The target was an HTH HARE-type domain-containing protein from Anaerolineae, and the sequence used may be just one domain of it.

Target sequence: MKILEPDYNSPPITDQALKILDVLQDKPGEWMKRKEIALALGKRRLTPYDIELLQRLCDEKLAEIGKRPNPTPIGFEYAYRAMSED

The starting design was a 92-residue minibinder: HYSNYVISEKELREFLRQFGDARDMSKMEIQLMLEDWKEVAKKMGREKEAERSLARFEKKLGDLANRPGATPEEVAKLLIEVWRALKRFIAQ

Predicted complex (target, then binder):
């Protein structure tokens, strides 16, 4: 769903997007892996829609994405955190 | 019971529509599926049954991850292959 007014700098807000943002904001400053976010939402895995909403939150600067080195075949994992408010 | 360890076909199609050109996103999805496969095999007491398939797919993923010229299509093909194999494993 599109933002109602472009001058507010608000993301497109859905109930699911708000739940994801709440999950990230419950651990301010902490990076959460996709599996950890899913667990906090009561799921085994993020759906493609959940991943799209995470990207939208990052695009709107309410969250940020990071790549962390890890010892897996691909060598990295994605993690997210709520954007710091200053 | 264990069906929530694998995304539905509709969700797979949607993932590929949204992220199929994003090689790193698709590689990550494959990695997560392999991790879910290990977990479900452990919970079902079928670790030995899954061992050869997991080793093969982990090698394929590592080979794709190390090849700078790997195309989004090659990664998407592997994602579909792993998805089908995991779905079959869970259904047994």
């Amino acid at each position: 769903m599109k933002i109602l007014e472009p001058d507010y700098n608000s993301p497109p807000i859905t109930d699911q997007a708000l739940k994801i943002l709440d999950v990230l904001q419950d651990k301010p400053g902490e990076w959460m892996k996709r599996k950890e976010i899913a667990l906090a939402l009561g799921k085994r895995r993020l759906t493609p829609y959940d991943i799209e909403l995470l990207q939208r939150l990052c695009d709107e600067k309410l969250a940020e994405i990071g790549k962390r080195p890890n010892p897996t075949p691909i060598g990295f994992e994605y993690a997210y955190r709520a954007m710091s408010e200053d | 019971h264990y069906s929530n360890y694998v995304i539905s076909e509709k969700e797979l199609r949607e993932f590929l529509r949204q992220f199929g050109d994003a090689r790193d996103m698709s590689k990550m999805e494959i990695q997560l599926m392999l991790e879910d496969w290990k977990e479900v095999a452990k919970k079902m007491g079928r670790e030995k049954e899954a061992e050869r398939s997991l080793a093969r797919f982990e090698k394929k993923l590592g080979d794709l991850a190390n090849r700078p010229g790997a195309t989004p299509e090659e990664v998407a093909k592997l994602l579909i292959e792993v998805w089908r194999a995991l779905k079959r494993f869970i259904a047994q």

On the target, the site took in helix residues R34, K35, P48, I51, E52 and Q55, strand residues K67, F76, E77, Y78 and Y80, and loop residues R44, R45, T47, T72, P73 and I74. Every structure and binding effect described here was computed, not measured. In each round, substitutions were made in the best binder so far, the incumbent, and judged against it.

Round 1 paired E35D in the binder's second helix with A65V in its third. E35 had grazed target T72, and A65 had rested on I74. The pair came out behind in the prediction. No reliable pose emerged, so neither substitution could be singled out.

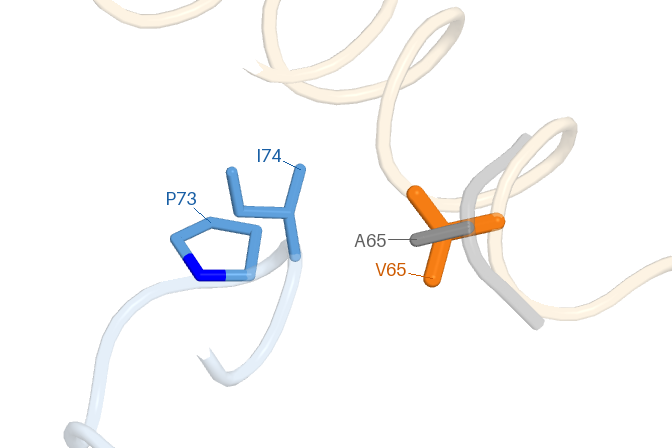
A65V near target P73 and I74, with the old side chain gray, the new one orange and target residues blue. Only one of the repeated predictions is pictured each time, with dashes for its possible hydrogen bonds; the discussion ignores those that don't recur across predictions.

Round 2 tried D24A and L32I in the second helix, where D24 had formed a salt bridge with target K67 and touched F76, and L32 had leaned on K35. This was a far poorer predicted binder. Its placement was uncertain, though alanine's inability to keep the bridge may have contributed.

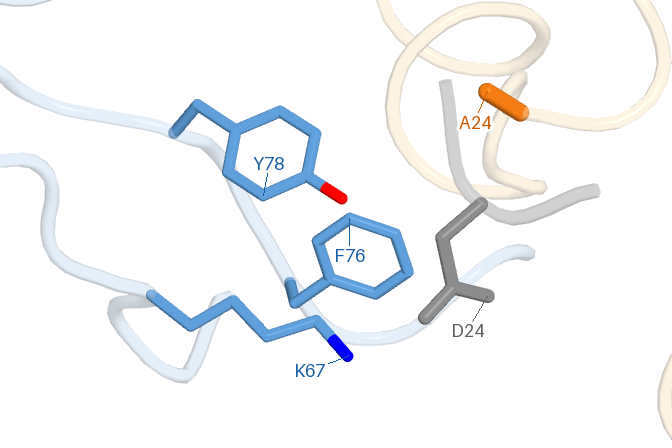
D24A, laid onto the earlier pose, with target K67, F76 and Y78.

In round 3, K27L replaced a second-helix lysine that only brushed target I74. The variant was predicted to bind more tightly and became the incumbent. Leucine settled against I74 and F76, probably suiting that hydrophobic patch better than a charged side chain had.

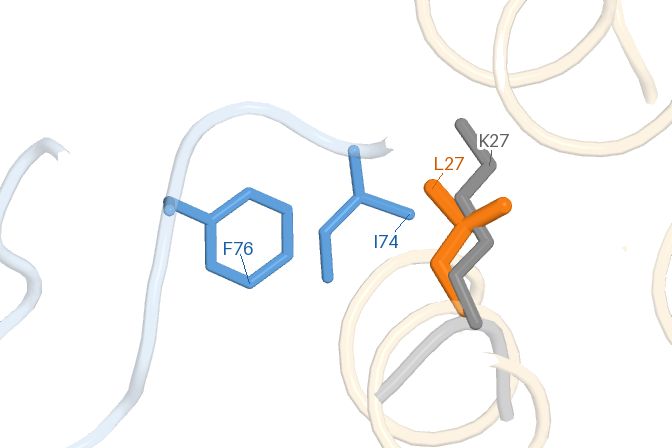
K27L beside target I74 and F76.

Round 4 combined E14D and Q31E. E14, in the first helix, had sat near the like charge of target E52, while Q31, in the second, had lain along T72, P73 and I74. Together they were expected to hurt. D14 made no lasting contact, and E31 hydrogen-bonded to T72 but left P73. Binder L27 also lost I74, so a charge beside this largely nonpolar loop may have been unwelcome.

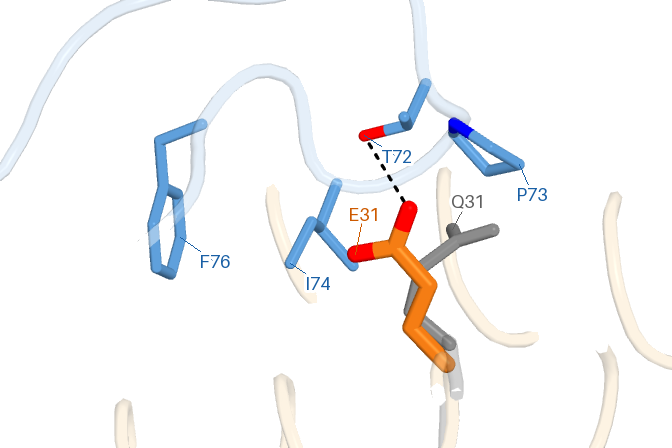
Q31E with target T72, P73, I74 and F76.

Round 5 brought D24K, at the aspartate that bridged to target K67 and touched F76 and Y78. It was predicted to be severely damaging. There was no trustworthy pose, but lysine facing K67 would plausibly have turned attraction into repulsion.

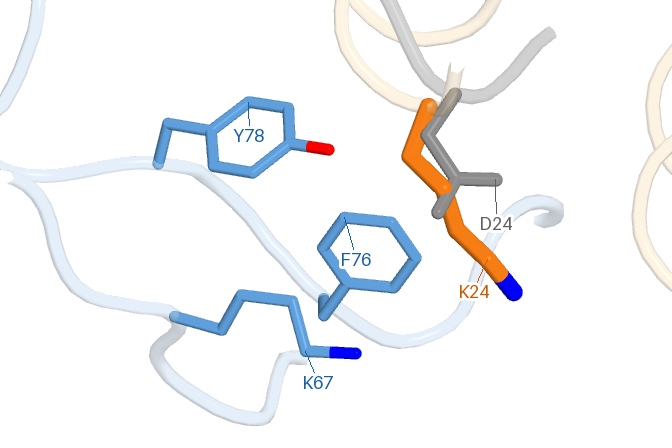
D24K with target K67, F76 and Y78.

Round 6 made M28E and E39N in the second helix. M28 had contacted target R34, I74, E77 and Y78, and E39 had bridged to R44. The variant came out far ahead in the prediction, and both substitutions were kept. E28 formed a salt bridge with R34 and a hydrogen bond to the backbone of Y78, still lying against that residue. N39 had no regular partner, and binder F15 gained I51. The new polar contacts were the likelier cause, although neither substitution was tested alone.

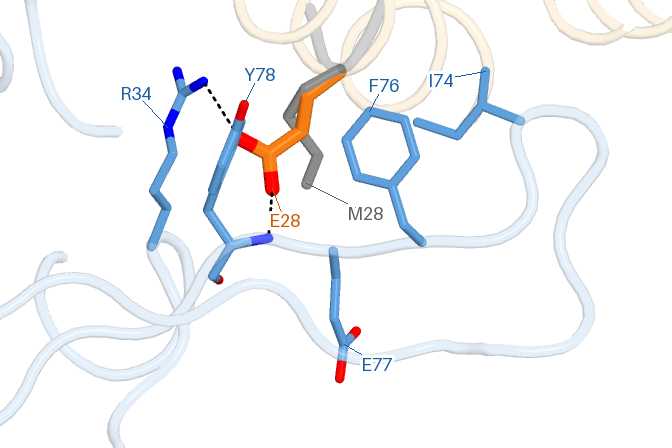
M28E among target R34, I74, F76, E77 and Y78.

Round 7 took E28, with its links to target R34 and Y78, and third-helix G62, which skimmed P73, and made E28Q and G62A. Predicted binding was weaker. Q28 kept the Y78 contacts but lost the salt bridge, while A62 met P73. That suggested the charge at 28 mattered, with the caveat that two residues had changed.

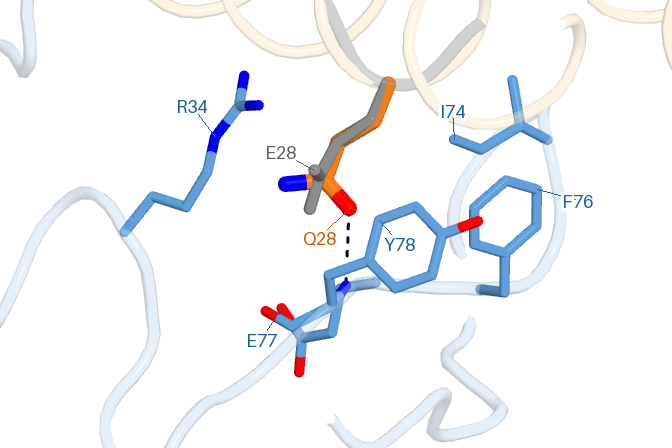
E28Q with target R34, I74, F76, E77 and Y78.

In round 8 came F15I and F19E in the first helix. F15 had covered target P48 and I51, and F19 had covered I51 and E52. The pair was expected to hurt badly. The complex could not be modelled with confidence; removing both rings and putting an acid near E52 were plausible causes.

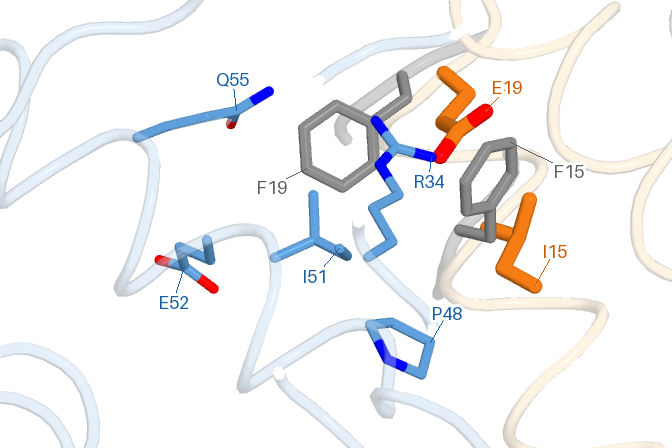
F19E and F15I with target R34, P48, I51, E52 and Q55.

Round 9 tested E29W, at a second-helix glutamate bridged to target R34. It fell far behind in the prediction. Tryptophan reached P48, but the bridge was gone and binder L32 lost R34 too. The added nonpolar contact apparently could not replace the charge pairing.

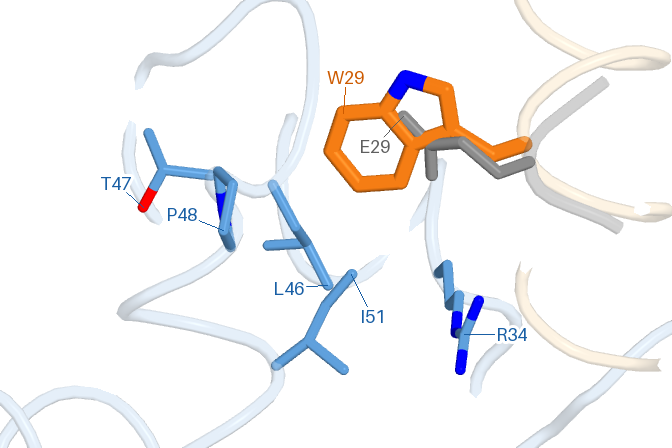
E29W with target R34, L46, T47, P48 and I51.

Round 10 used Q31N to shorten the side chain lying along target T72, P73 and I74. The result was a poorer predicted binder. Asparagine kept T72 and I74 but, like glutamate earlier, missed P73, hinting that glutamine's contact with the proline was useful.

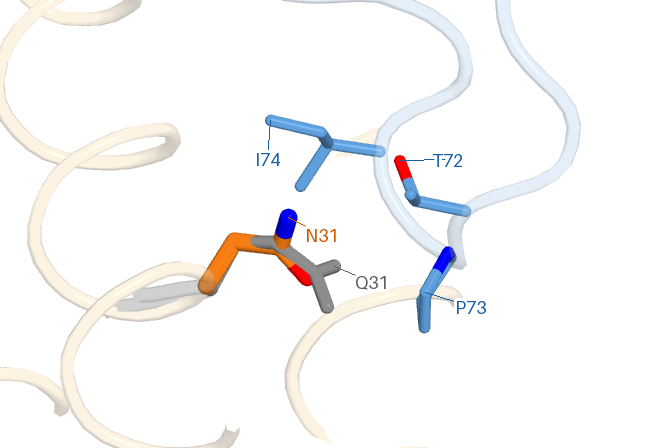
Q31N beside target T72, P73 and I74.

Round 11 joined Y5W to G62M. Y5, in the binder's N-terminal loop, had lain against target R44 and hydrogen-bonded to it, with its backbone bonded to R45; G62 had hardly reached P73. The variant was predicted to bind much more weakly. The pose shifted, neither new residue held a contact, and binder N4 lost its backbone bond to R45. Either larger side chain might have disturbed the fit.

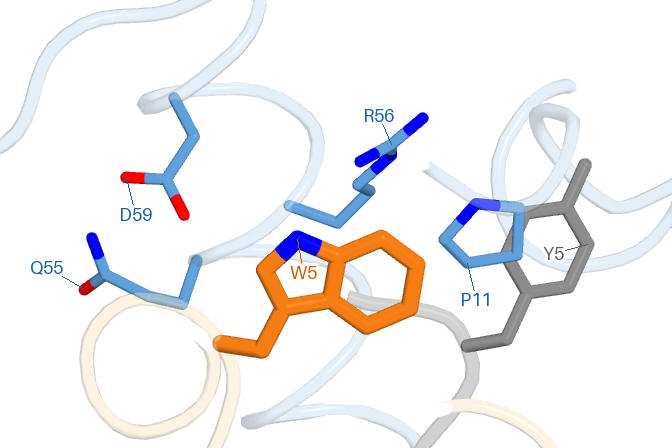
Y5W, with the old binder laid onto the new pose, and target P11, Q55, R56 and D59.

Round 12 introduced Y5H and L61E, changing the tyrosine at target R44 and R45 and a third-helix leucine resting on P73 and I74. These were predicted to be highly damaging. No dependable pose was found, though a charge would be an awkward neighbor for proline and isoleucine.

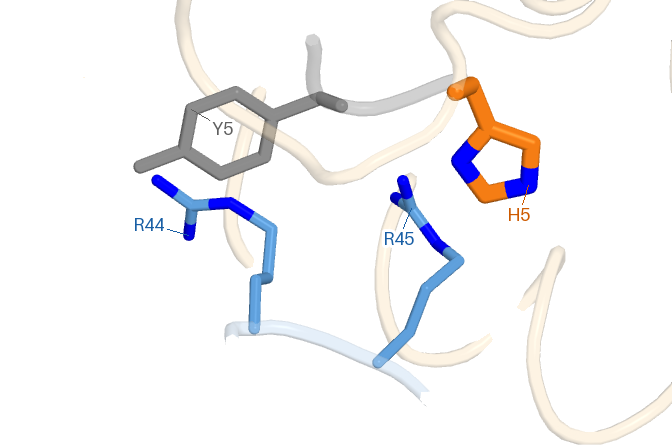
Y5H, laid onto the earlier pose, with target R44 and R45.

In round 13, F15Y added a hydroxyl to the ring over target P48 and I51. The design came out far behind in the prediction. Tyrosine kept both contacts, so they did not explain the drop. Elsewhere binder N4 and I7 lost R45, and E11 lost P48, perhaps because accommodating the hydroxyl displaced that end of the binder.

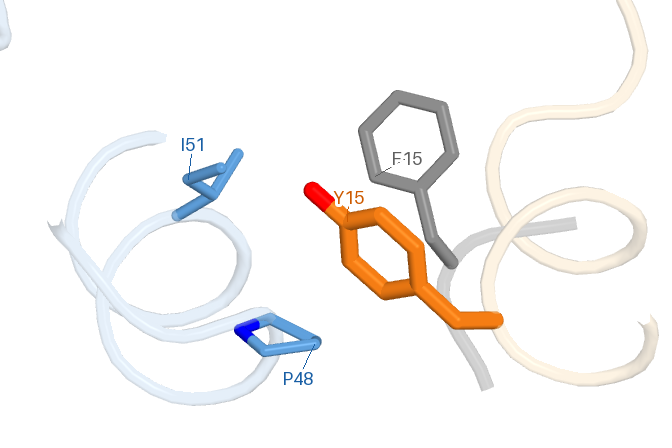
F15Y against target P48 and I51.

Round 14 coupled F19L with E28R. F19 had sat on target I51 and E52, and E28 had engaged R34 and Y78. This made a much poorer predicted binder. The pose was unresolved, but arginine would be expected to repel R34, and leucine offered less surface than the ring.

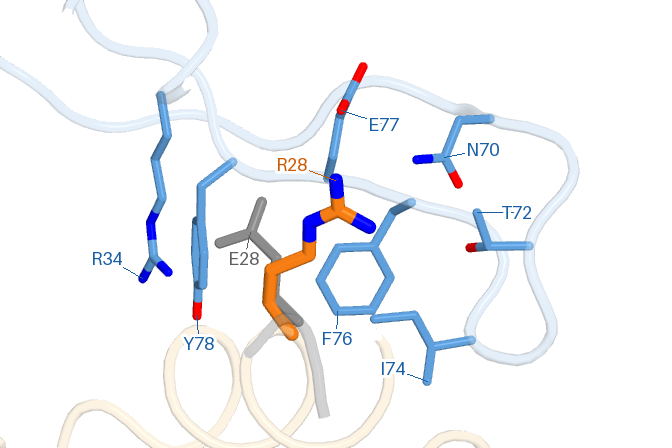
E28R with target R34, N70, T72, I74, F76, E77 and Y78.

Round 15 applied I7V, at a loop residue touching target R45, and F19S, at the ring on I51 and E52. Predicted binding was far weaker. Valine still touched R45, whereas serine had no stable contact. Binder F15 also lost I51, and Q18 lost its hydrogen bond to E52. Removing the ring probably loosened the first helix's hold.

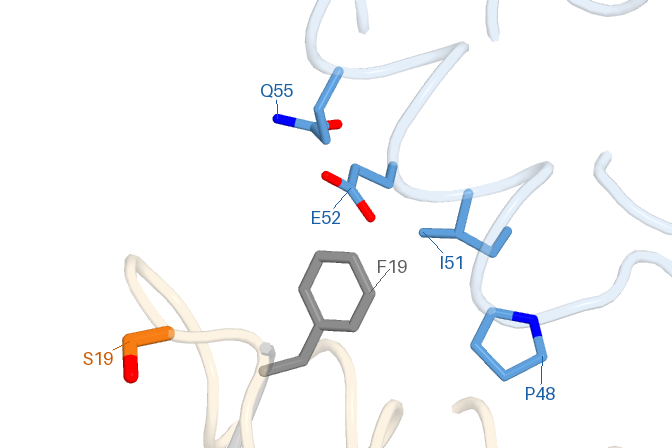
F19S with target P48, I51, E52 and Q55.

Round 16 made N4D and I7P in the N-terminal loop, where N4's backbone had bonded to target R45 and I7 had lain against that same arginine. The pair was predicted to be advantageous and joined the incumbent. D4 kept the backbone bond and added a salt bridge to R44, while P7 still touched R45, although binder L27 lost F76. The bridge or a loop stiffened by proline could have been responsible.

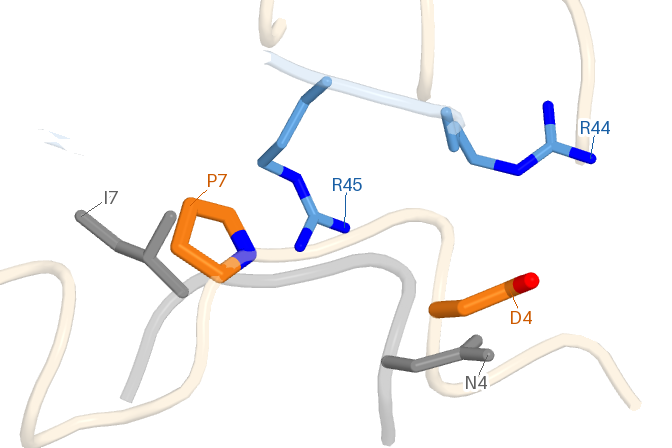
N4D and I7P beside target R44 and R45.

Round 17 tried F15V, at the ring then resting on target I51. It was expected to hurt. Valine lost I51 and only grazed P48, and binder F19 slipped off E52. The smaller side chain presumably could not fill the space.

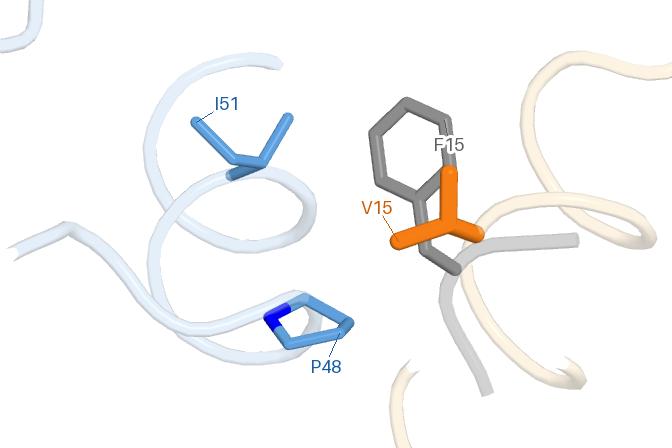
F15V near target P48 and I51.

Round 18 combined Q31I, along target T72, P73 and I74, with A65Y, against I74. The prediction put it far behind. With no credible pose to inspect, crowding of the target loop by tyrosine was only one possible explanation.

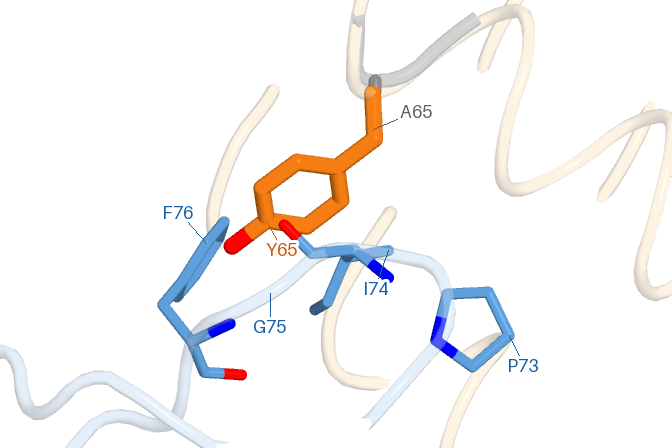
A65Y, laid onto the earlier pose, with target P73, I74, G75 and F76.

The best design overall was therefore the one from round 16, carrying N4D, I7P, K27L, M28E and E39N. It had a confidently modelled interface and was a far better predicted binder than the start.

Final sequence: HYSDYVPSEKELREFLRQFGDARDMSLEEIQLMLEDWKNVAKKMGREKEAERSLARFEKKLGDLANRPGATPEEVAKLLIEVWRALKRFIAQ

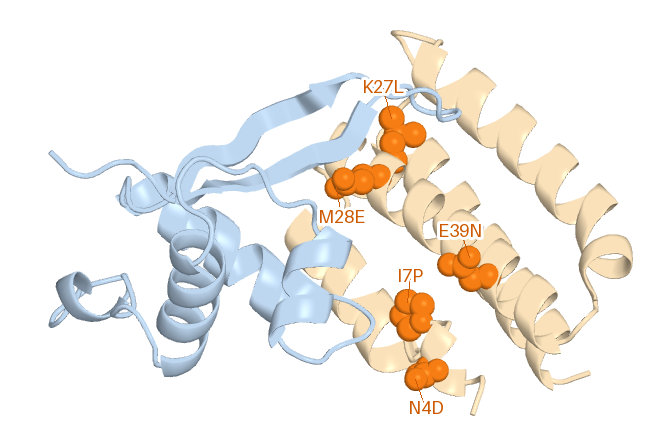
The whole final complex, with the target pale blue, the binder pale orange and side chains that differ from the start as orange spheres.

For this target, the predictions favored acids facing its basic residues: binder D24 at K67, E29 at R34, and E28 at both R34 and the Y78 backbone. They also favored an N-terminal loop with D4 and Y5 at R44 and P7 at R45, though those residues were only ever changed in pairs of substitutions.

On the nonpolar surfaces, they favored binder F15 and F19 over the target's P48 and I51 patch, and L27 against I74, with Q31, L61 and A65 also lining the T72 to I74 loop. Position 15 preferred phenylalanine to both valine and tyrosine. The changes to avoid were removing or reversing the charges at 24, 28 and 29, and shortening Q31. With less certainty, since the evidence came from pairs, the predictions also discouraged losing the ring at 19, putting charge at 31 or 61, and adding bulk at 62 or 65.